User: The target is the NfeD-like C-terminal domain-containing protein from Actinomycetes.

Target sequence: MSDPVVGLTGTLTSPIRGAGMLGEVLVAIRGGTELYIARAVEAIPAGTTVLVIGVNPGRIVDVVPWIPPPTPAETI

Starting antibody Fv, each chain numbered sequentially: VH: QVQLQQPGAELVKPGASVRLSCKASGYTSTDYAIYWVRQRPGQGLQSIGGILTFVDFTNFNERFKTKATLTVDKSSSIAYLQLNSLTSEDSAVYYCTRIVGSTYGTARFYWGQGTLVTVSA VL: DIQMTQTTSSLSASLGDRVTISCRASQDIKNYLNWYQQKPDGTVKLLIYYANKLQSGVSSRFSGSGSGTDYSLTIKNLEQEDIATYFCQQPMQFLWTFGGGTKLEIK

This is the structural model for those sequences.
Amino acid sequence: MSDPVVGLTGTLTSPIRGAGMLGEVLVAIRGGTELYIARAVEAIPAGTTVLVIGVNPGRIVDVVPWIPPPTPAETI
Amino acid sequence: QVQLQQPGAELVKPGASVRLSCKASGYTSTDYAIYWVRQRPGQGLQSIGGILTFVDFTNFNERFKTKATLTVDKSSSIAYLQLNSLTSEDSAVYYCTRIVGSTYGTARFYWGQGTLVTVSA
Amino acid sequence: DIQMTQTTSSLSASLGDRVTISCRASQDIKNYLNWYQQKPDGTVKLLIYYANKLQSGVSSRFSGSGSGTDYSLTIKNLEQEDIATYFCQQPMQFLWTFGGGTKLEIK
């Protein structure tokens, strides 16, 4: 059975400073919010919305940057 | 311009499997996710699940976790939904959607016109 | 997962009217809320994204409002082509969920 945190989105409360480095993500889960230790394959700034794509021992989640679609058609 | 091509209809027998295709034309290197949604006759839209194209990640609505499999053939820009152990409850229109853009910036999604799947003896 | 509720399953109105369709989420979805129109032939069209942003090519008679868990779609100056079913959807989590739909009829 997959962990219920997988597929949820959250906001980084502390940055991931590089591949495999640890940050913190706040995820809406179980009717509240919970803080997880987060890692990624790249650096991700604090405040970024991320998607949880995996879970590891020690309550560490793997995340990728994620903007819920669709987004405004403003310039990049 | 991105266009999504789905077959119009599929007729299958109960207990069989079917593989539905969704071919994109246009910029396939800019999509990053494909989702599938179904609609039974007279009912609302049901999310089946999605697959990311830039990492190995697929996730399904609980109802479809043992029913469905998602794959993408990146070289041909074809996404596939396989449905197993079909029953009359699976008779529906199946829409593919694609999200084009990036996870950092703009994201647009496009809908196919749907494939009507009919499960009958 | 996040439940999306449209308590009104059908709504009857007259040409030229202003109608409002409600949608409630089971948790804060932070304005990640889309509205779709599905015509009787099955064609699905995005109208509003991010709660209140009008999709390109969609009439300004459509507008979205709300925040948190409560959202609304408003249609002004109702026209015959507005006969359709309207769905809300949250794309905030990876797995989307849809409201049950509100069928709009012209009396």

All structures and binding effects here are computational predictions, not experimental measurements.

As a first step, do heavy-chain Asn59→Pro and light-chain Met92→Phe leave affinity intact?

Reply: Predicted affinity actually increases, so this design becomes the parent for further replacements. Light-chain Phe92 keeps the backbone hydrogen bond to target Thr9, packs against that residue and adds a backbone bond to target Trp66. Heavy-chain position 59 gives up only marginal contacts. The pose also shifts, so neither replacement can take sole credit.

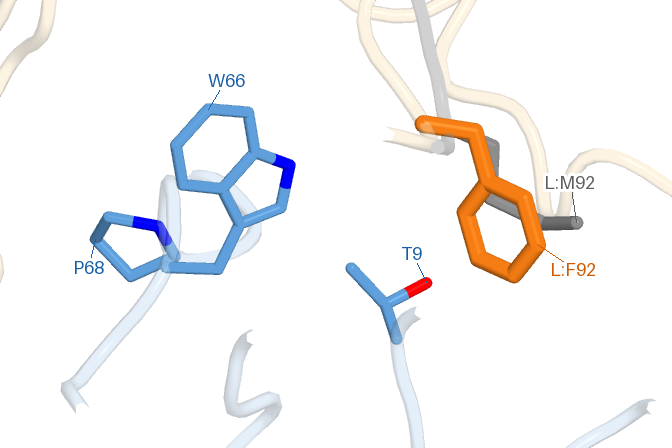
Light-chain Met92→Phe, old side chain gray and new orange, with target Thr9, Trp66 and Pro68 in blue. These views use one predicted model apiece and draw its polar contacts as dashes; a bond that most other predictions lack is treated as absent in the text.

User: How would binding shift with light-chain Lys53→Tyr and Pro91→Leu?

Reply: It is predicted to strengthen, and both replacements join the parent. Light-chain Leu91 retains the backbone bond to target Trp66 and adds packing against Ile67. Light-chain Tyr53 keeps contact with target Pro70 but loses Thr75. Both plausibly suit this nonpolar stretch.

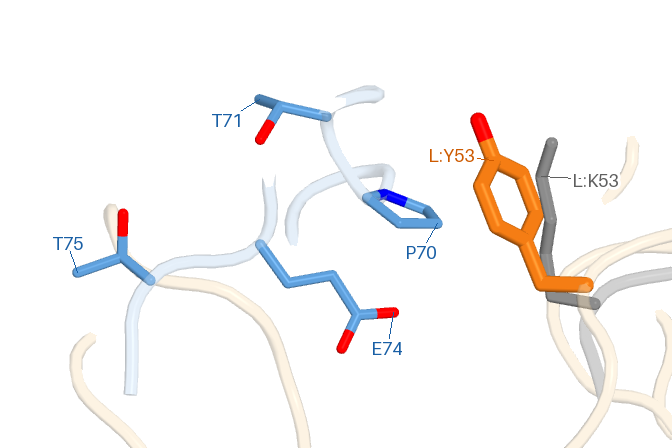
Light-chain Lys53→Tyr with target Pro70 and Thr75.

User: Would heavy-chain Thr103→Tyr and light-chain Gln27→Tyr make binding any different from the parent's?

Reply: Yes, weaker in the model, so the parent stays. Heavy-chain position 103 still meets target Pro65. Light-chain position 27, formerly grazing target Ala28, now packs against Ala28 and Gly31 and hydrogen-bonds to the Ile29 and Gly32 backbones. These gains do not explain the decline.

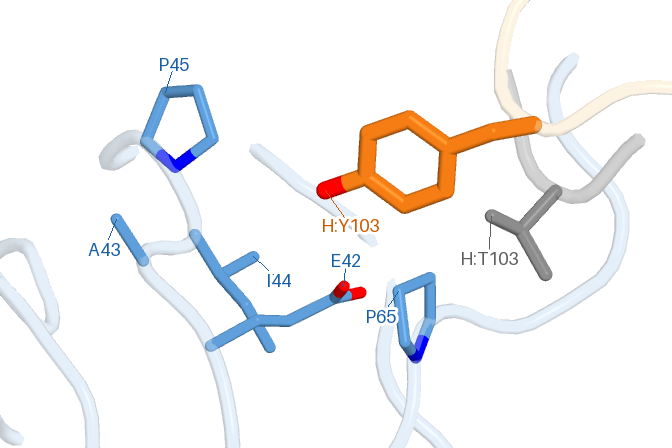
Heavy-chain Thr103→Tyr with target Glu42, Ala43 and Pro65.

User: Does affinity survive heavy-chain Tyr32→Asp and Arg108→Glu with light-chain Phe94→Trp?

Reply: No, predicted affinity drops sharply. Heavy-chain position 32 loses its hydrogen bond to the target's Pro65 backbone and its packing against Trp66 and Ile67. Light-chain Trp94 holds target Gly7 but loses Leu51 and Trp66, and the pose moves. Heavy-chain position 108 has no stable contact either way. Lost aromatic packing is a likely cause.

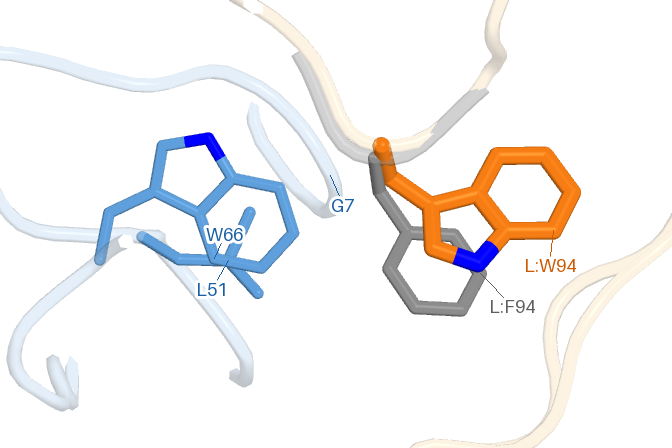
Light-chain Phe94→Trp with target Gly7, Leu51 and Trp66.

User: How would binding respond to heavy-chain Ile99→Arg and light-chain Phe94→Trp?

Reply: It is expected to weaken greatly. No reliable pose emerges, so the new contacts are unknown. In the parent, heavy-chain Ile99 rests against target Ile67, and light-chain Phe94 against target Gly7, Leu51 and Trp66. Charge and extra bulk may fit these nonpolar sites poorly.

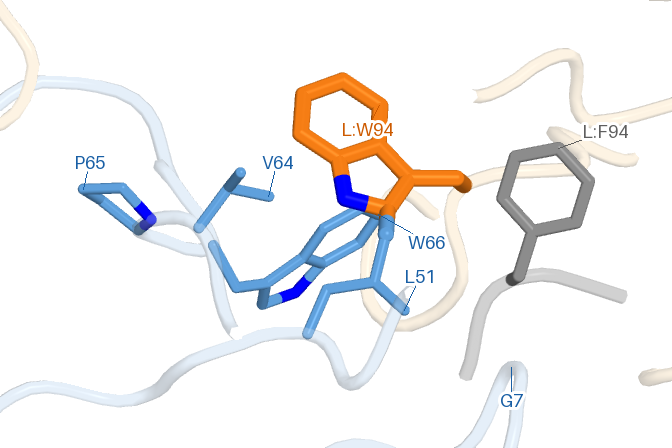
Light-chain Phe94→Trp with target Gly7, Leu51, Val64 and Trp66.

User: Would heavy-chain Tyr32→Asn and Val55→Ile with light-chain Phe94→Met change binding?

Reply: Yes, modelled binding is much weaker, with no dependable placement. The step removes two rings that flank target Trp66 and enlarges the side chain touching target Ile53. Losing the rings may matter most, though the effects cannot be separated.

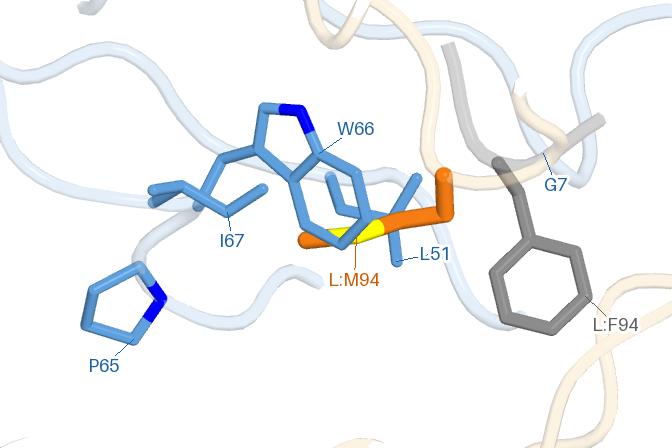
Light-chain Phe94→Met laid onto the parent's pose, with target Gly7, Leu51 and Trp66.

User: Is affinity preserved with heavy-chain Tyr32→Asp and light-chain Tyr53→Asn?

Reply: No, computed affinity falls. Heavy-chain Asp32 again loses the tyrosine's contacts with target Pro65, Trp66 and Ile67, while light-chain Asn53 only brushes target Pro70. Short polar side chains probably cannot cover these surfaces as the rings do.

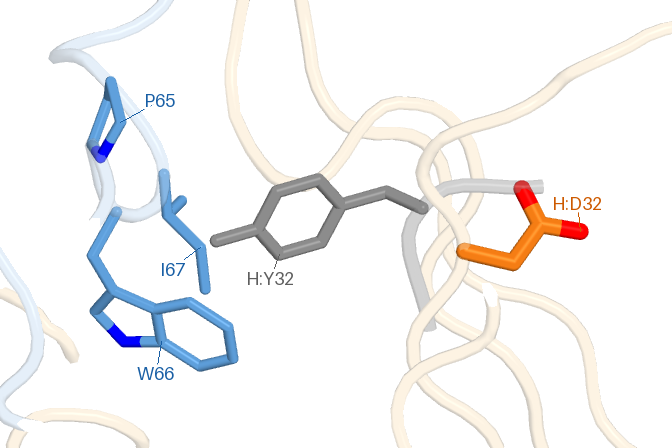
Heavy-chain Tyr32→Asp with target Pro65, Trp66 and Ile67.

User: What happens to binding with heavy-chain Thr103→Lys plus light-chain Lys30→Ser and Leu91→Asp?

Reply: It is predicted to weaken severely. The pose shifts, and all three positions lose their target partners: Pro65 for heavy-chain 103, a faint touch on Thr11 for light-chain 30, and Trp66 and Ile67 for light-chain 91. Burying a carboxylate against target Ile67 would be costly, which may contribute.

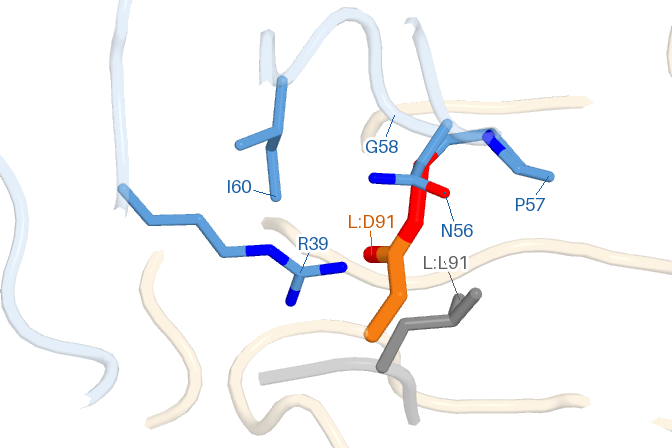
Light-chain Leu91→Asp, with the parent laid onto the new pose, near target Arg39, Asn56 and Pro57.

User: Would the antibody bind differently with light-chain Tyr53→Leu and Phe94→Gln?

Reply: Yes, far more weakly by prediction, and its pose is uncertain. The parent's rings at these positions cover target Pro70 and the Gly7, Leu51 and Trp66 patch, respectively. Flexible, polar glutamine is probably a poor match for that patch.

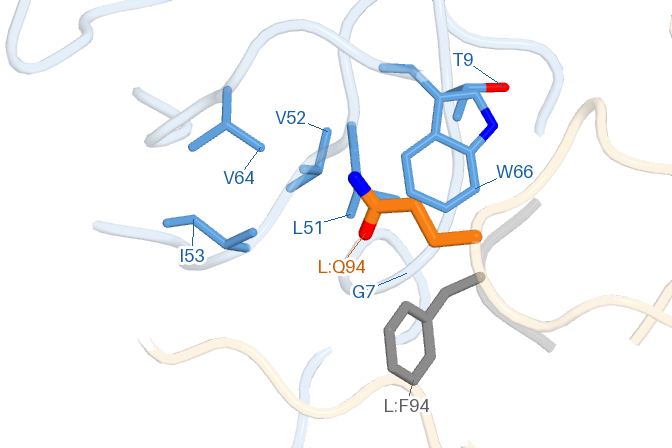
Light-chain Phe94→Gln laid onto the parent's pose, with target Gly7, Leu51 and Trp66.

User: Do light-chain Tyr32→Met and Leu91→Pro leave affinity intact?

Reply: No, predicted affinity drops. Light-chain Met32 still touches target Ile67 but lacks the tyrosine's bond to its backbone and the packing against target Thr49 and Trp66. Restoring light-chain Pro91 keeps the backbone bond to target Trp66 but surrenders contact with Ile67. Both seem to loosen the fit around this loop.

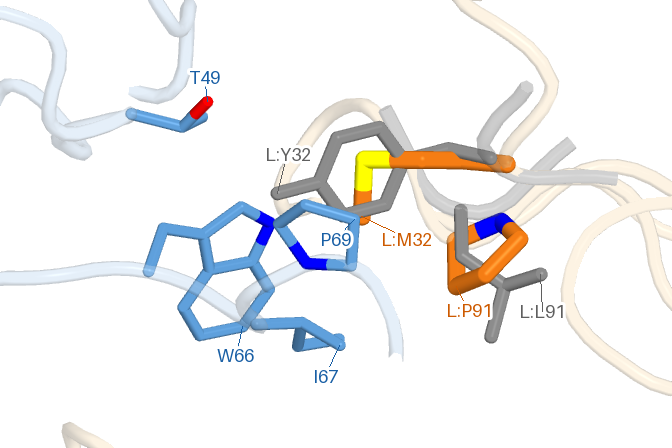
Light-chain Tyr32→Met and Leu91→Pro with target Thr49, Trp66 and Ile67.

User: How would binding shift with heavy-chain Tyr35→Phe and light-chain Phe94→Asn?

Reply: It would likely weaken greatly, and the model gives no trustworthy pose. Heavy-chain Tyr35 only grazes target Trp66 and loses just a hydroxyl. Removing the light-chain ring from target Leu51 and Trp66 therefore looks the likelier cause.

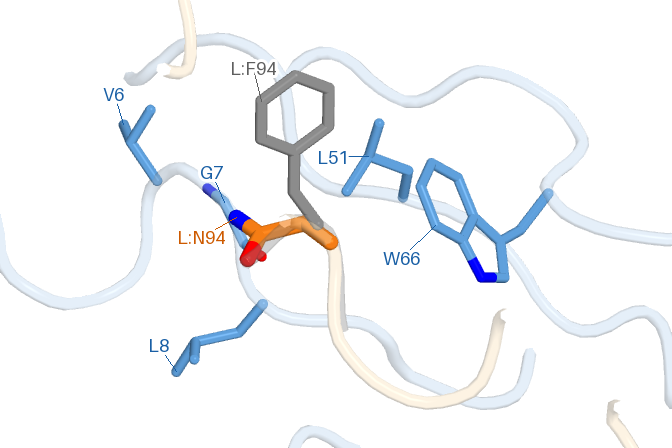
Light-chain Phe94→Asn with target Gly7, Leu51 and Trp66.

User: Would heavy-chain Tyr35→Arg and light-chain Tyr50→Asp alter binding?

Reply: Yes, computed binding is far weaker, with the pose unresolved. In the parent, light-chain Tyr50 lies against target Pro69 and Pro70, and heavy-chain Tyr35 is near target Trp66. Aromatic faces pair well with proline and tryptophan rings, whereas charged groups there may shed water without compensation.

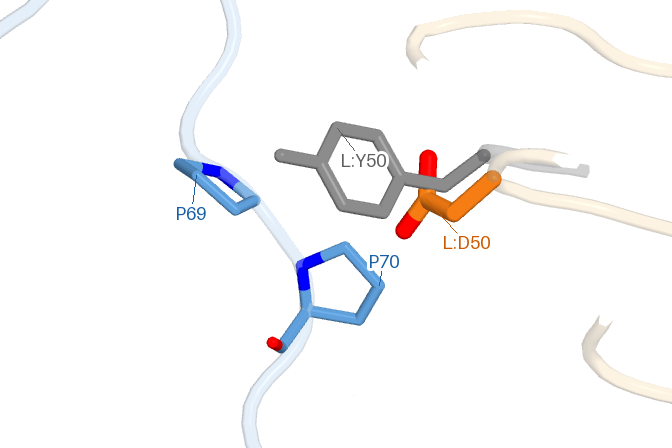
Light-chain Tyr50→Asp laid onto the parent's pose, with target Pro69 and Pro70.

User: Does affinity hold with heavy-chain Phe109→Tyr and light-chain Phe94→Tyr?

Reply: No, it is predicted to drop. Heavy-chain position 109 skims target Ile67 either way. Light-chain Tyr94 keeps the backbone bond and packing with target Gly7 but loses Leu51 and Trp66, suggesting that even an added hydroxyl disturbs the fit.

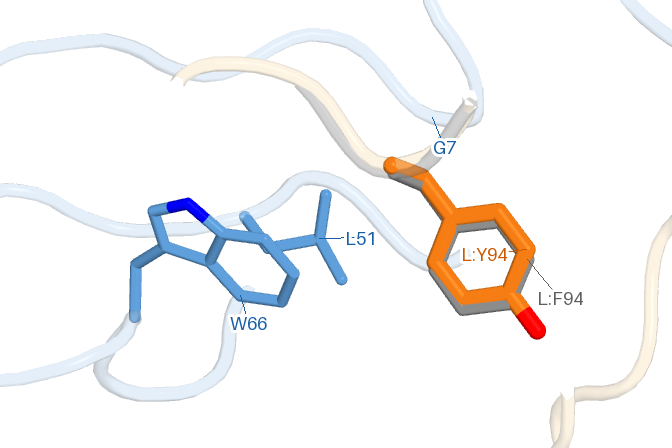
Light-chain Phe94→Tyr with target Gly7, Leu51 and Trp66.

User: How would binding change with heavy-chain Tyr32→Arg and Phe57→Arg plus light-chain Tyr32→Asp?

Reply: It is expected to weaken drastically, and no convincing pose appears. The parent's two tyrosines enclose target Trp66 and Ile67, while heavy-chain Phe57 covers target Val6, Leu51 and Ile53. Three charges are presumably ill suited to so hydrophobic a surface.

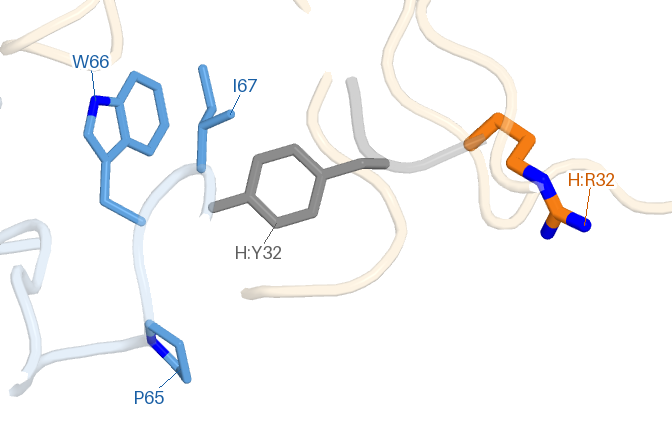
Heavy-chain Tyr32→Arg laid onto the parent's pose, with target Pro65, Trp66 and Ile67.

User: Would heavy-chain Thr58→Ile, Gly101→Phe and Thr106→Pro make any difference to binding?

Reply: No, essentially none is predicted, so the parent stays. Heavy-chain Phe101 gains packing against target Trp66, Ile67 and Pro68, while heavy-chain Thr103 loses target Pro65, perhaps offsetting it. Before and after, heavy-chain position 106 touches target Glu74 and heavy-chain position 58 has no lasting contact.

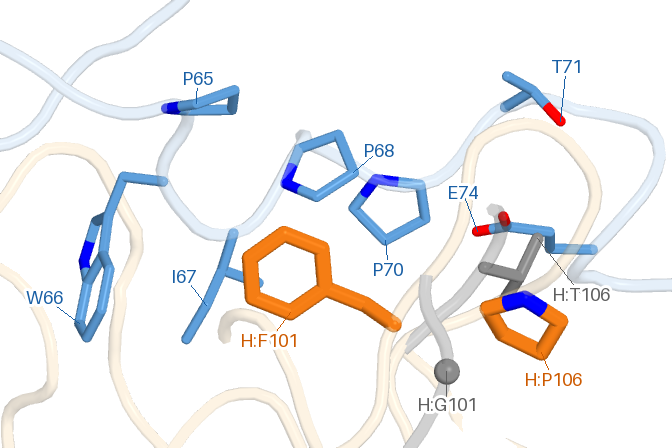
Heavy-chain Gly101→Phe and Thr106→Pro with target Trp66, Ile67, Pro68 and Glu74.

User: Do heavy-chain Ala33→Ile, Pro59→Asn and Tyr104→Asn leave affinity intact?

Reply: Predicted affinity actually increases, and this becomes the parent. Heavy-chain Ile33 reaches target Trp66, where alanine makes no stable contact. The restored heavy-chain Asn59 brushes target Val6, and heavy-chain position 104 loses faint contacts with target Glu42 and Ala43. The added hydrophobic packing is a plausible reason, but the step does not isolate it.

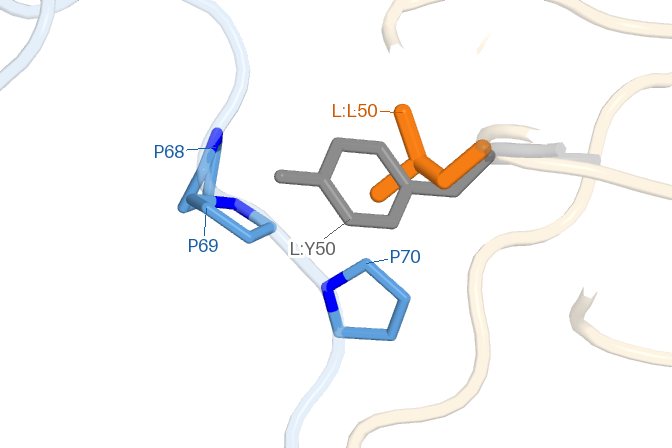
Light-chain Tyr50→Leu, a replacement from a separate step on the preceding parent, laid onto that parent's pose with target Pro68, Pro69 and Pro70.

User: On that preceding parent, before heavy-chain Ile33 enters, how would binding shift with heavy-chain Phe57→Met plus light-chain Tyr50→Leu and Phe92→His?

Reply: It is predicted to weaken greatly, with no reliable pose, so none of these is kept. The original rings cover target Val6, Leu51 and Ile53, then Pro69 and Pro70, then Thr9. Leucine and methionine are nonpolar too, so shape may matter alongside hydrophobicity.

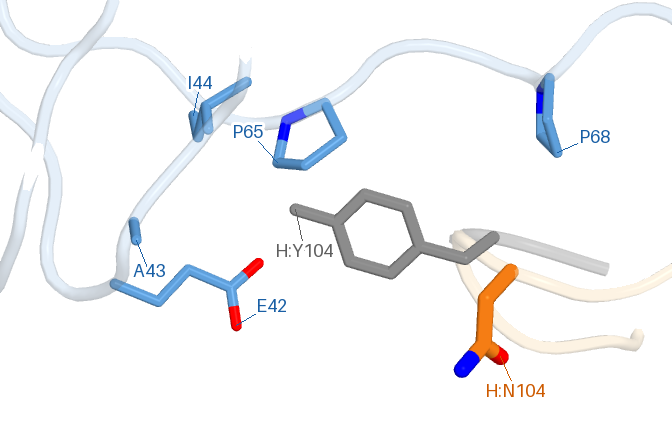
Heavy-chain Tyr104→Asn, from the step with Ala33→Ile, with target Glu42, Ala43 and Pro65.

User: Would the parent carrying heavy-chain Ile33 bind differently with heavy-chain Leu52→Ile plus light-chain Tyr32→Arg and Tyr50→Arg?

Reply: Yes, far more weakly in the model. Light-chain Arg32 loses target Thr49, Trp66 and Ile67, and light-chain Arg50 only grazes target Pro69, where tyrosine covers two prolines. Heavy-chain Ile52 gains firmer contact with target Trp66, apparently too little to compensate.

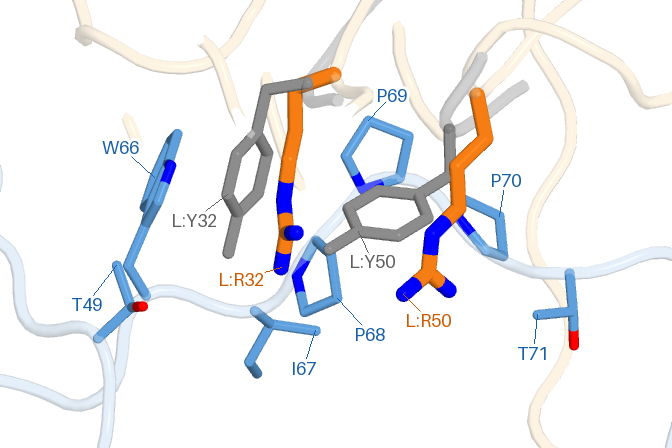
Light-chain Tyr32→Arg and Tyr50→Arg with target Thr49, Trp66, Ile67, Pro69 and Pro70.

User: Which design is best overall, and what does this target want?

Reply: The best carries heavy-chain Ala33→Ile and Tyr104→Asn with light-chain Lys53→Tyr, Pro91→Leu and Met92→Phe. It is predicted to bind far better than the start, with a confidently modelled interface.

Its sequence: VH: QVQLQQPGAELVKPGASVRLSCKASGYTSTDYIIYWVRQRPGQGLQSIGGILTFVDFTNFNERFKTKATLTVDKSSSIAYLQLNSLTSEDSAVYYCTRIVGSTNGTARFYWGQGTLVTVSA VL: DIQMTQTTSSLSASLGDRVTISCRASQDIKNYLNWYQQKPDGTVKLLIYYANYLQSGVSSRFSGSGSGTDYSLTIKNLEQEDIATYFCQQLFQFLWTFGGGTKLEIK

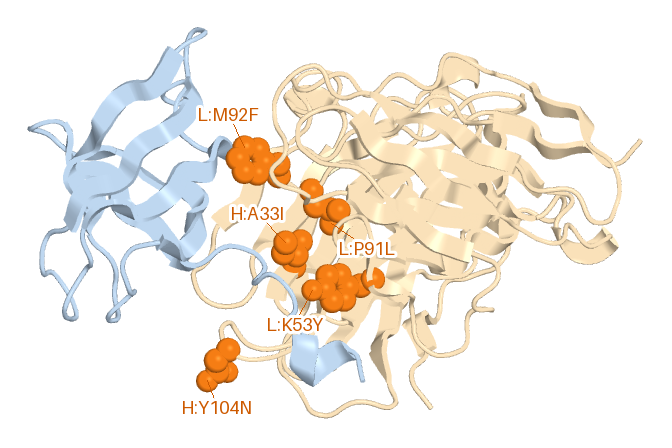
The final complex, target pale blue and binder pale orange, with side chains that differ from the start as orange spheres.

The predictions favor a nonpolar enclosure around target Trp66 and Ile67: tyrosine at position 32 of both chains, each hydrogen-bonding to the target backbone, supported by aliphatic heavy-chain Ile33 and Ile99 and light-chain Leu91. They favor light-chain Phe94 against target Gly7, Leu51 and Trp66; every variant replacing it fares worse, though always alongside other replacements. Rings also appear to suit light-chain 50 and 53 over target Pro69 and Pro70, light-chain 92 beside target Thr9, and heavy-chain 57 on target Val6 and Ile53.

They disfavor charged or small polar side chains at these positions, and extra contacts elsewhere do not by themselves improve predicted binding.